# Antibody Fv designs against an acyl carrier protein

The target was an acyl carrier protein from Alphaproteobacteria.

Target sequence: MNIEEKIRTLITQNVGGVDGNAIPSDAILLEAGLDSLDTATVLLEVQEEFDITLPEGQENDFDTIAKMTKFVSNLLK

Starting Fv, numbered sequentially along each chain: VH: EVQLVESGGGLIQPGGSLRLSCAASGLTFSKYDIHWVRQAPGKGLEWVSVLLRKGSTYYADSVKGRFTISRNNSKNTLYLQMNSLRAEDTAIYYCAREEGYFLSSWGQGTLVTVSS VL: DIQMTQSPSSVSASVGDRVTITCRASQGVRKLVAWYQQKPGKAPQLLIYALDFLWSGVPPRFSGSGSGTDFTLTITSLQPEDFASYYCQQSYSYPFLTFGGGTKVEIK

Predicted structure:
């Protein structure tokens, strides 16, 4: 399962009533049916899944599936 | 707001010992990897040591066996114990917090001068 | 041990100039590169992380690029506050970090 697919799965698993596979990769999550608690939960799950720390205060760098995928991809060794 | 404040620097003779402290506010040290980085006068940055959030420690070859990194969680304070100091250890010593494998927050540094 | 070779060691430039600083790793470091800015008498500050992500508050005239072993920091229109020293840093060997030797950007 590639990085984007894992992120979409985390959204589906942790955000009730949202199918992570239905969200366009460039859609801002807060505008695509997630609230701020949902978004915070997804970011915590991404950190645990990929064993990384997301920088605090950089929320605009992680507000879409595409951006999270790019950031995680840049960090993987 | 994250603030890191180093202290304990000063003038010491070669072979001496010194303990640096880094006090933090706005973050809990035990949740982050914290690094020491030094800068000799007029020179570039040199990585020295890290204490990982899970407790593991790592050192640059130039200081291994002489320097020990540690923390006191109840005081939210990081330490660098420096023994058998040499002239080439003269530098400003910074502590820095890691986020996403990079050093996101830095203290202002404390100067260590090793001179006879 | 991964070496980061930074060039030039210094550059004299005028306000408005385009400045390019390069950093070469002794082996592939993927995209695990950051750039730091250091003004005289001050601590370094994170400028760019994870190759090309700008740290919060960093103006868009700064950009990072590169891949593998060759990395570039670009300032597209130099401002008075940009006269400083710049350092690249690799994290591919984390927890061991390596910095480039630095580039001092001076007013012409």
């Amino acid at each position: 399962m590639n990085i984007e697919e894992k992120i979409r799965t985390l959204i589906t698993q942790n955000v009730g009533g949202v199918d992570g596979n239905a969200i366009p990769s460039d859609a801002i999550l807060l505008e695509a049916g997630l609230d701020s608690l949902d978004t915070a939960t997804v970011l915590l799950e991404v950190q645990e899944e990929f064993d990384i720390t997301l920088p605090e205060g950089q929320e605009n760098d992680f507000d879409t599936i595409a951006k999270m995928t790019k950031f995680v991809s840049n960090l993987l060794k | 707001e994250v603030q890191l404040v180093e202290s304990g620097g000063g003038l010491i003779q070669p072979g001496g010992s010194l303990r640096l402290s880094c006090a933090a506010s706005g973050l809990t040290f035990s949740k982050y990897d914290i690094h020491w980085v030094r800068q000799a006068p007029g020179k570039g940055l040199e990585w020295v040591s890290v204490l990982l959030r899970k407790g593991s420690t790592y050192y640059a070859d130039s200081v291994k066996g002489r320097f020990t990194i540690s923390r006191n969680n109840s005081k939210n304070t990081l330490y660098l114990q420096m023994n058998s100091l040499r002239a080439e250890d003269t530098a400003i010593y910074y502590c820095a917090r890691e986020e996403g494998y990079f050093l996101s927050s830095w203290g202002q540094g404390t100067l260590v001068t090793v001179s006879s | 041990d991964i070496q980061m070779t930074q060039s030039p060691s210094s550059v004299s430039a005028s306000v408005g100039d385009r400045v390019t600083i390069t950093c070469r790793a002794s082996q592939g470091v993927r995209k695990l590169v950051a750039w730091y800015q250091q003004k005289p008498g001050k601590a370094p500050q994170l400028l760019i992380y994870a190759l090309d992500f700008l740290w919060s508050g960093v103006p868009p005239r700064f950009s990072g690029s590169g891949s593998g072993t060759d990395f570039t920091l670009t300032i597209t229109s130099l401002q008075p506050e940009d006269f400083a020293s710049y350092y690249c840093q690799q994290s591919y060997s984390y927890p061991f970090l390596t910095f480039g030797g630095g580039t001092k950007v001076e007013i012409k």

Every structure and binding outcome described here was computed, and none was measured experimentally.

## Design 1

Changing heavy-chain Gly100 to Phe, light-chain Ala50 to Thr and light-chain Asp52 to Tyr made predicted binding far weaker than for the starting design. In CDR-L2, Ala50 had rested against target Phe71, and Asp52 had formed a salt bridge with target Lys70. The variant could not be placed reliably, so crowding and loss of that charge pair were only possible explanations.

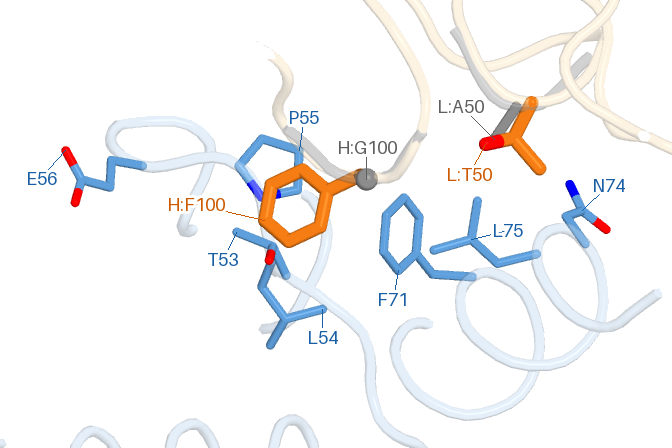
Heavy-chain Gly100 to Phe and light-chain Ala50 to Thr on the earlier pose, with old side chains gray, new ones orange and target residues, including Thr53, Phe71 and Leu75, blue. Here and below, any dashes link polar atoms that lie close in one sampled model; a bond that most other predictions lack is treated as absent in the text.

## Design 2

With light-chain Lys31 changed to Ile, the design greatly underperformed the start in silico. This CDR-L1 lysine had lain against target Asn74, and no dependable pose survived its replacement. A branched, nonpolar side chain may fit poorly beside that polar residue.

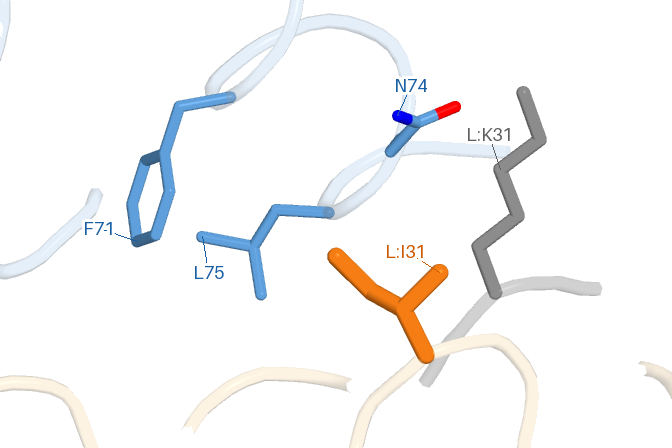
Light-chain Lys31 to Ile, with target Phe71, Asn74 and Leu75.

## Design 3

Light-chain Asp52 to Leu and Tyr94 to Gln were together predicted to weaken binding severely. No credible complex emerged. Tyr94 in CDR-L3 had only grazed target Lys77, so suspicion fell on Leu52, which could replace neither the salt bridge to target Lys70 nor the hydrogen bond to Asn74.

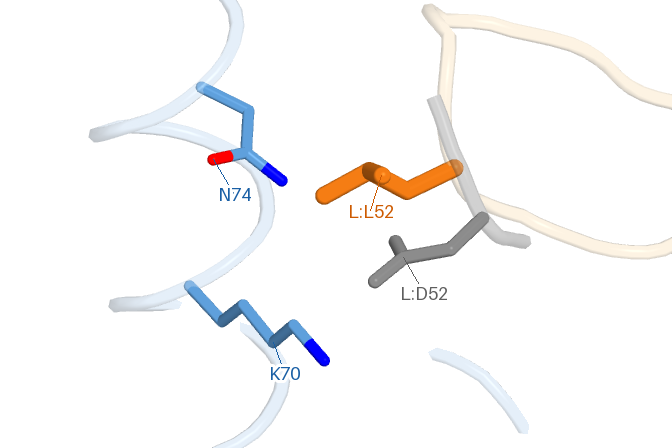
Light-chain Asp52 to Leu, with target Lys70 and Asn74.

## Design 4

After light-chain Arg30 to Leu and Ala50 to Arg, the modelled interaction got much weaker. Arg30 had hydrogen-bonded to the backbone of target Leu76 and leaned on Lys77. The new pose was uncertain, but arginine may have been too large for Ala50's place against target Phe71.

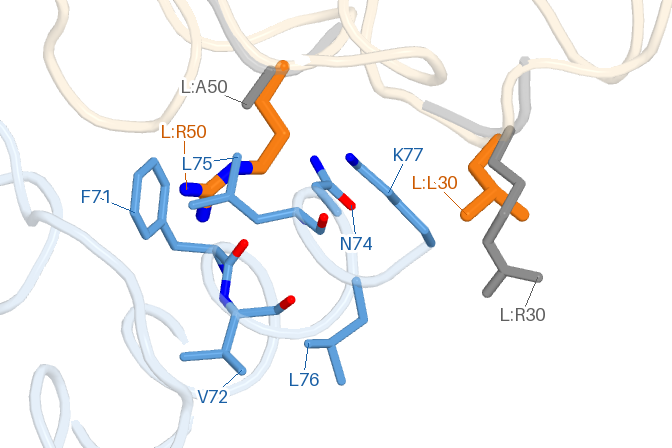
Light-chain Ala50 to Arg and Arg30 to Leu on the earlier pose, near target Phe71, Leu76 and Lys77.

## Design 5

Heavy-chain Phe102 to Ala and Ser104 to Thr, with light-chain Arg30 to Ser, outperformed the start in silico, and this design became the current lead. Ser30 gave up the arginine's contacts, and neither new CDR-H3 residue touched the target consistently. Elsewhere, heavy-chain Arg53 gained a salt bridge to target Asp51, and heavy-chain Glu99 settled against target Thr53. Removing bulk may have let the heavy chain sit closer, though no single change could be credited.

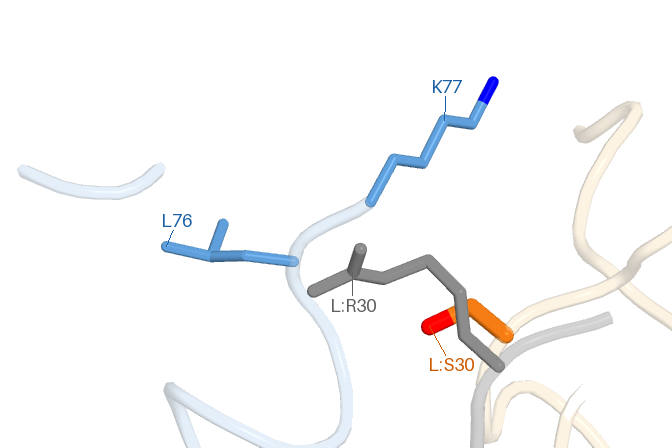
Light-chain Arg30 to Ser, with target Leu76 and Lys77.

## Design 6

Light-chain Leu32 to Val and Tyr49 to Glu left predicted binding far weaker than for the current lead. Leu32 in CDR-L1 had touched target Leu75, while the framework residue Tyr49 had covered target Pro55 and Phe71 and hydrogen-bonded to Asp61. No reliable pose remained, plausibly because glutamate brought negative charge to a nonpolar patch beside an aspartate.

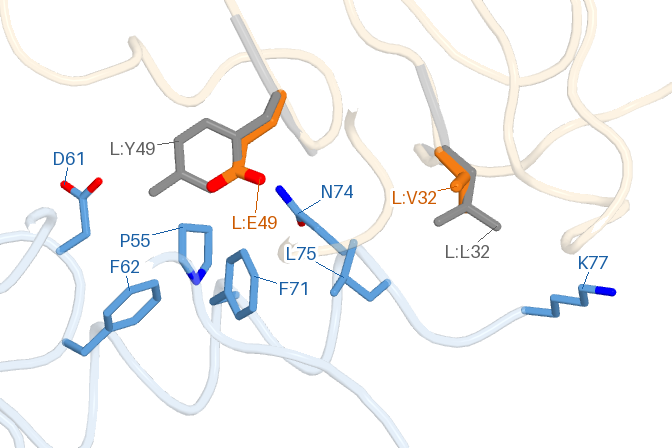
Light-chain Tyr49 to Glu and Leu32 to Val on the earlier pose, near target Asp61, Phe71 and Leu75.

## Design 7

Combining heavy-chain Tyr32 to Glu and Glu99 to Tyr with light-chain Asp52 to Thr was predicted to weaken binding sharply. Both heavy-chain residues had contacted target Thr53 and hydrogen-bonded to Glu56. Without a trustworthy structure, repulsion from target Glu56 and loss of Asp52's salt bridge were both candidate causes.

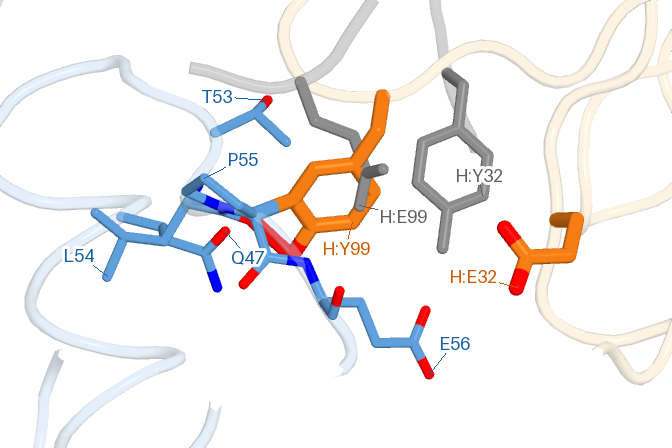
Heavy-chain Glu99 to Tyr and Tyr32 to Glu, with target Thr53, Pro55 and Glu56.

## Design 8

Heavy-chain Tyr32 to Lys and Glu98 to Gln, plus light-chain Tyr49 to Asp, underperformed badly in silico. Glu98 had only brushed target Thr53, whereas both tyrosines had supplied packing and hydrogen bonds. Their removal seemed the likelier cause, although the new contacts could not be established.

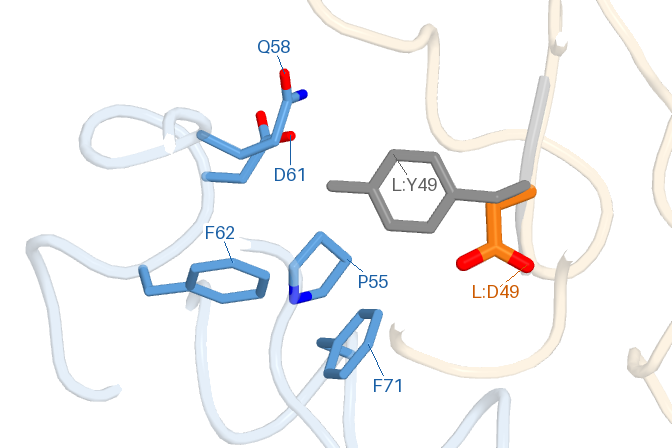
Light-chain Tyr49 to Asp on the earlier pose, near target Pro55, Asp61 and Phe71.

## Design 9

When light-chain Leu32 went to Asp and Tyr49 to Arg, the modelled interaction got far weaker. Arginine could in principle pair with target Asp61, but no convincing pose appeared. Both changes probably put charge where target Pro55, Phe71 and Leu75 favored nonpolar cover.

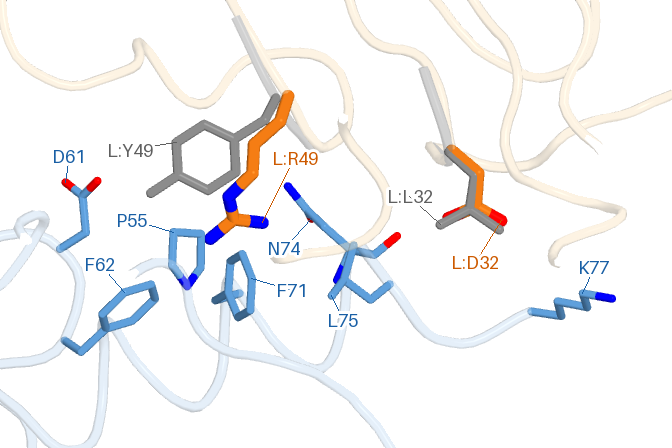
Light-chain Tyr49 to Arg and Leu32 to Asp on the earlier pose, near target Pro55, Phe71 and Leu75.

## Design 10

Light-chain Asp52 to Asn and Leu54 to Ile made predicted binding weaker. Asn52 kept the hydrogen bond to target Asn74 but lost the salt bridge to Lys70. Position 54 made only glancing contact before and after, which suggested that Asp52's charge mattered.

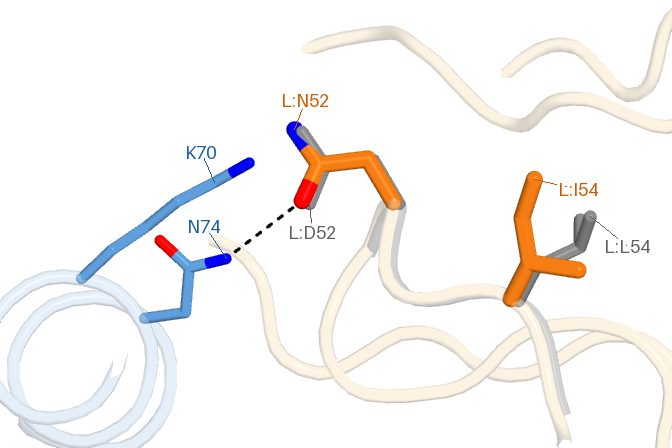
Light-chain Asp52 to Asn and Leu54 to Ile, with target Lys70 and Asn74.

## Design 11

On its own, light-chain Leu32 to Ala was predicted to strengthen binding, and it joined the current lead. Leucine's packing against target Leu75 gave way to a hydrogen bond between the backbones of Ala32 and target Asn74, while light-chain Ala50 picked up Leu75. The smaller side chain probably allowed a closer approach, outweighing the hydrogen bonds lost from light-chain Asp52 to target Asn74 and from light-chain Tyr92 to target Lys77.

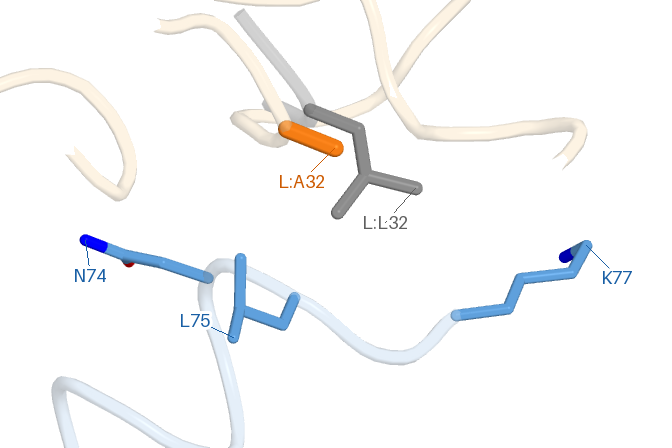
Light-chain Leu32 to Ala, with target Asn74, Leu75 and Lys77.

## Design 12

Heavy-chain Lys54 to Ser with light-chain Ala32 to Leu underperformed the current lead in silico. Restoring leucine traded the backbone bond to target Asn74 back for packing against Leu75, reversing the previous gain. Ser54 in CDR-H2 also lost the lysine's salt bridge to target Asp51, which may have added to the cost.

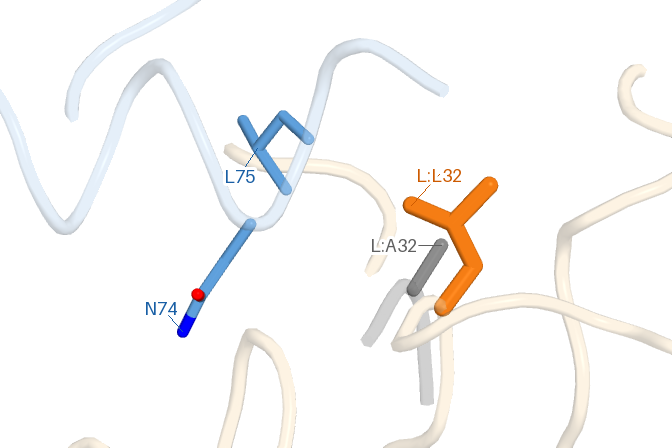
Light-chain Ala32 to Leu, with target Asn74 and Leu75.

## Design 13

With heavy-chain Gly100 to Asp and light-chain Ser30 to Gly, predicted binding was much weaker. Gly100 had bonded backbone to backbone with target Thr53, while Ser30 had been peripheral. The pose was unresolved, but such a close approach may have left no room for a charged side chain.

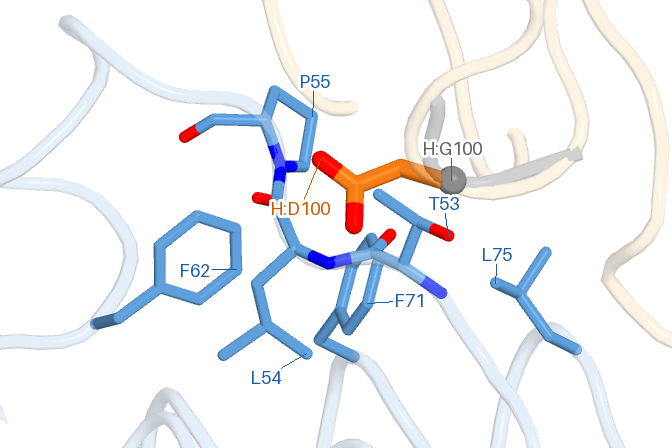
Heavy-chain Gly100 to Asp on the earlier pose, near target Thr53, Phe62 and Phe71.

## Design 14

Heavy-chain Glu99 to Tyr and light-chain Ala50 to His greatly weakened the modelled interaction. Glu99 had lain along target Thr53 and Pro55 and bonded to the Glu56 backbone, while Ala50 had fitted against target Phe71 and Leu75. Either new ring might have crowded its site, but there was no reliable pose to show which.

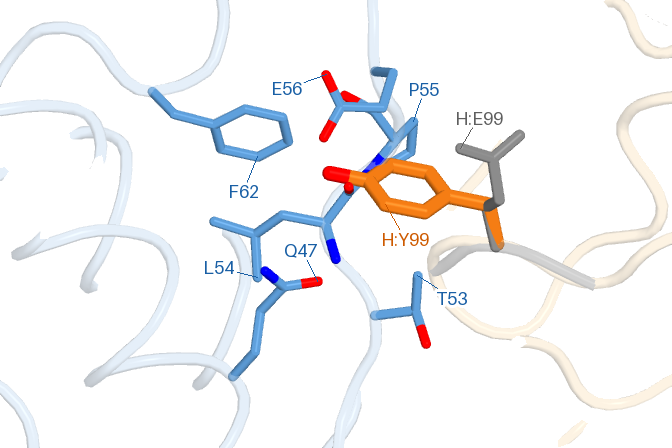
Heavy-chain Glu99 to Tyr on the earlier pose, near target Thr53, Pro55 and Glu56.

## Design 15

Heavy-chain Gly100 to Ser, with light-chain Tyr49 to Phe and Ser91 to Ala, was predicted to weaken binding greatly. Ser100 kept the backbone bond to target Thr53 and added contacts, but neighboring Tyr101 lost target Ile52. Phe49, lacking the hydroxyl, lost the hydrogen bond to target Asp61 as well as packing against Phe62, and Ala91 gave up only a faint contact. The missing hydroxyl and a shifted CDR-H3 were both plausible causes.

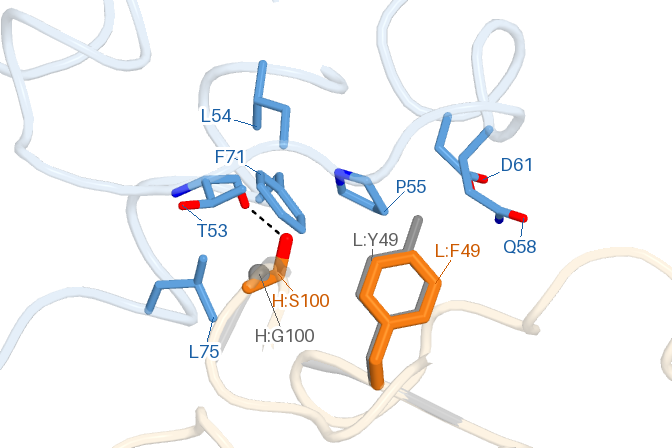
Light-chain Tyr49 to Phe and heavy-chain Gly100 to Ser, with target Thr53, Asp61 and Phe71.

## Design 16

Light-chain Ser56 to Leu and Tyr92 to Val made predicted binding stronger, and both entered the current lead. Position 56 kept its backbone hydrogen bond to target Gln58, while Val92 dropped the tyrosine's contact with target Lys77. Light-chain Lys31 gained a backbone bond to target Asn74, and light-chain Ala50 lost target Leu75. The changed residues' own contacts did not explain the gain, which may have come from CDR-L1 settling differently.

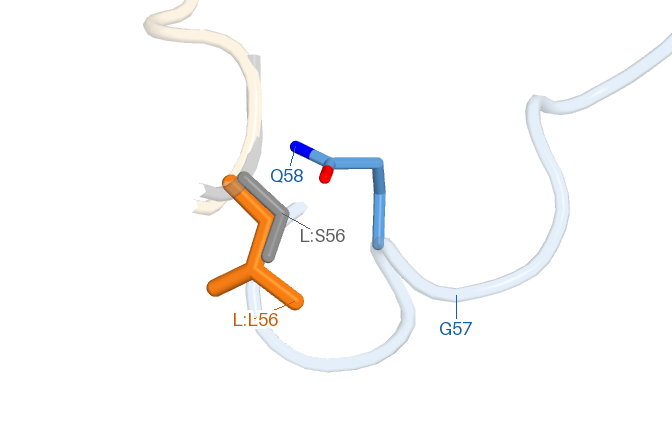
Light-chain Ser56 to Leu, with target Gly57 and Gln58.

## Design 17

Light-chain Ser30 to Ala, Lys31 to Tyr and Leu51 to Pro together underperformed the current lead in silico. Tyr31 lay against target Asn74 and Lys77, but positions 31 and 32 both lost their backbone bonds to Asn74, and light-chain Tyr49 lost target Phe62. The bulky ring or the rigid proline may have displaced the loops.

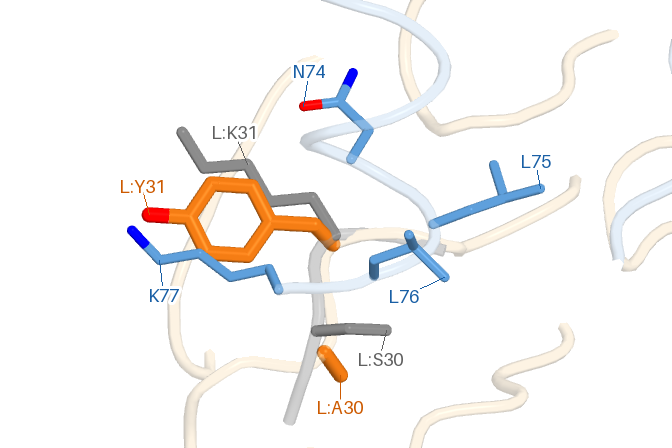
Light-chain Lys31 to Tyr and Ser30 to Ala, with target Asn74 through Lys77.

## What the predictions favored

Design 16 was the best overall, with far stronger predicted binding than the start. It carried heavy-chain Phe102 to Ala and Ser104 to Thr, and light-chain Arg30 to Ser, Leu32 to Ala, Ser56 to Leu and Tyr92 to Val.

Final Fv: VH: EVQLVESGGGLIQPGGSLRLSCAASGLTFSKYDIHWVRQAPGKGLEWVSVLLRKGSTYYADSVKGRFTISRNNSKNTLYLQMNSLRAEDTAIYYCAREEGYALTSWGQGTLVTVSS VL: DIQMTQSPSSVSASVGDRVTITCRASQGVSKAVAWYQQKPGKAPQLLIYALDFLWLGVPPRFSGSGSGTDFTLTITSLQPEDFASYYCQQSVSYPFLTFGGGTKVEIK

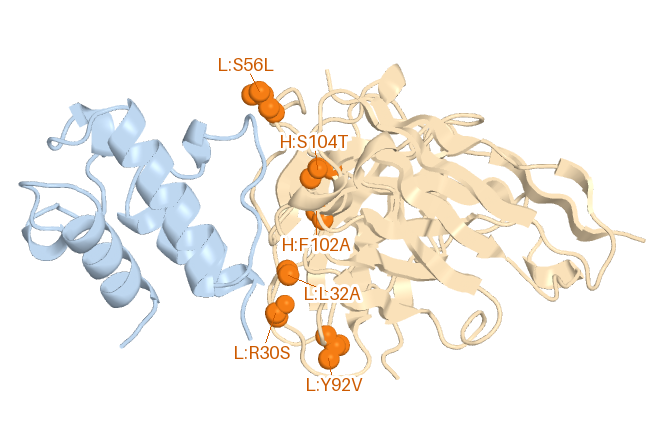
The final complex, with the target pale blue, the binder pale orange and side chains that differ from the start as orange spheres.

On the light chain, the predictions favored aromatic cover from Tyr49, Phe53 and Trp55 around target Pro55 and Phe71, with Tyr49 bonding to target Asp61 and an acidic residue at 52 facing target Lys70. They also favored alanine at 32 and 50 and lysine at 31, all bonding through their backbones to target Asn74. Ala32 was the only gain isolated to one change.

On the heavy chain, the favored arrangement paired basic Arg53 and Lys54 with target Asp51, and Arg97 with target Glu56. Tyr32, Glu99 and Gly100 followed the target from Thr53 to Glu56, while Tyr101 covered target Ile52 and Leu75.

The predictions disfavored replacing light-chain Tyr49 or Lys31, neutralizing light-chain Asp52, and enlarging light-chain Ala50 or heavy-chain Glu99 or Gly100, although most of this evidence came from combined changes. Overall, they favored keeping the aromatic and charged anchors while trimming nearby bulk.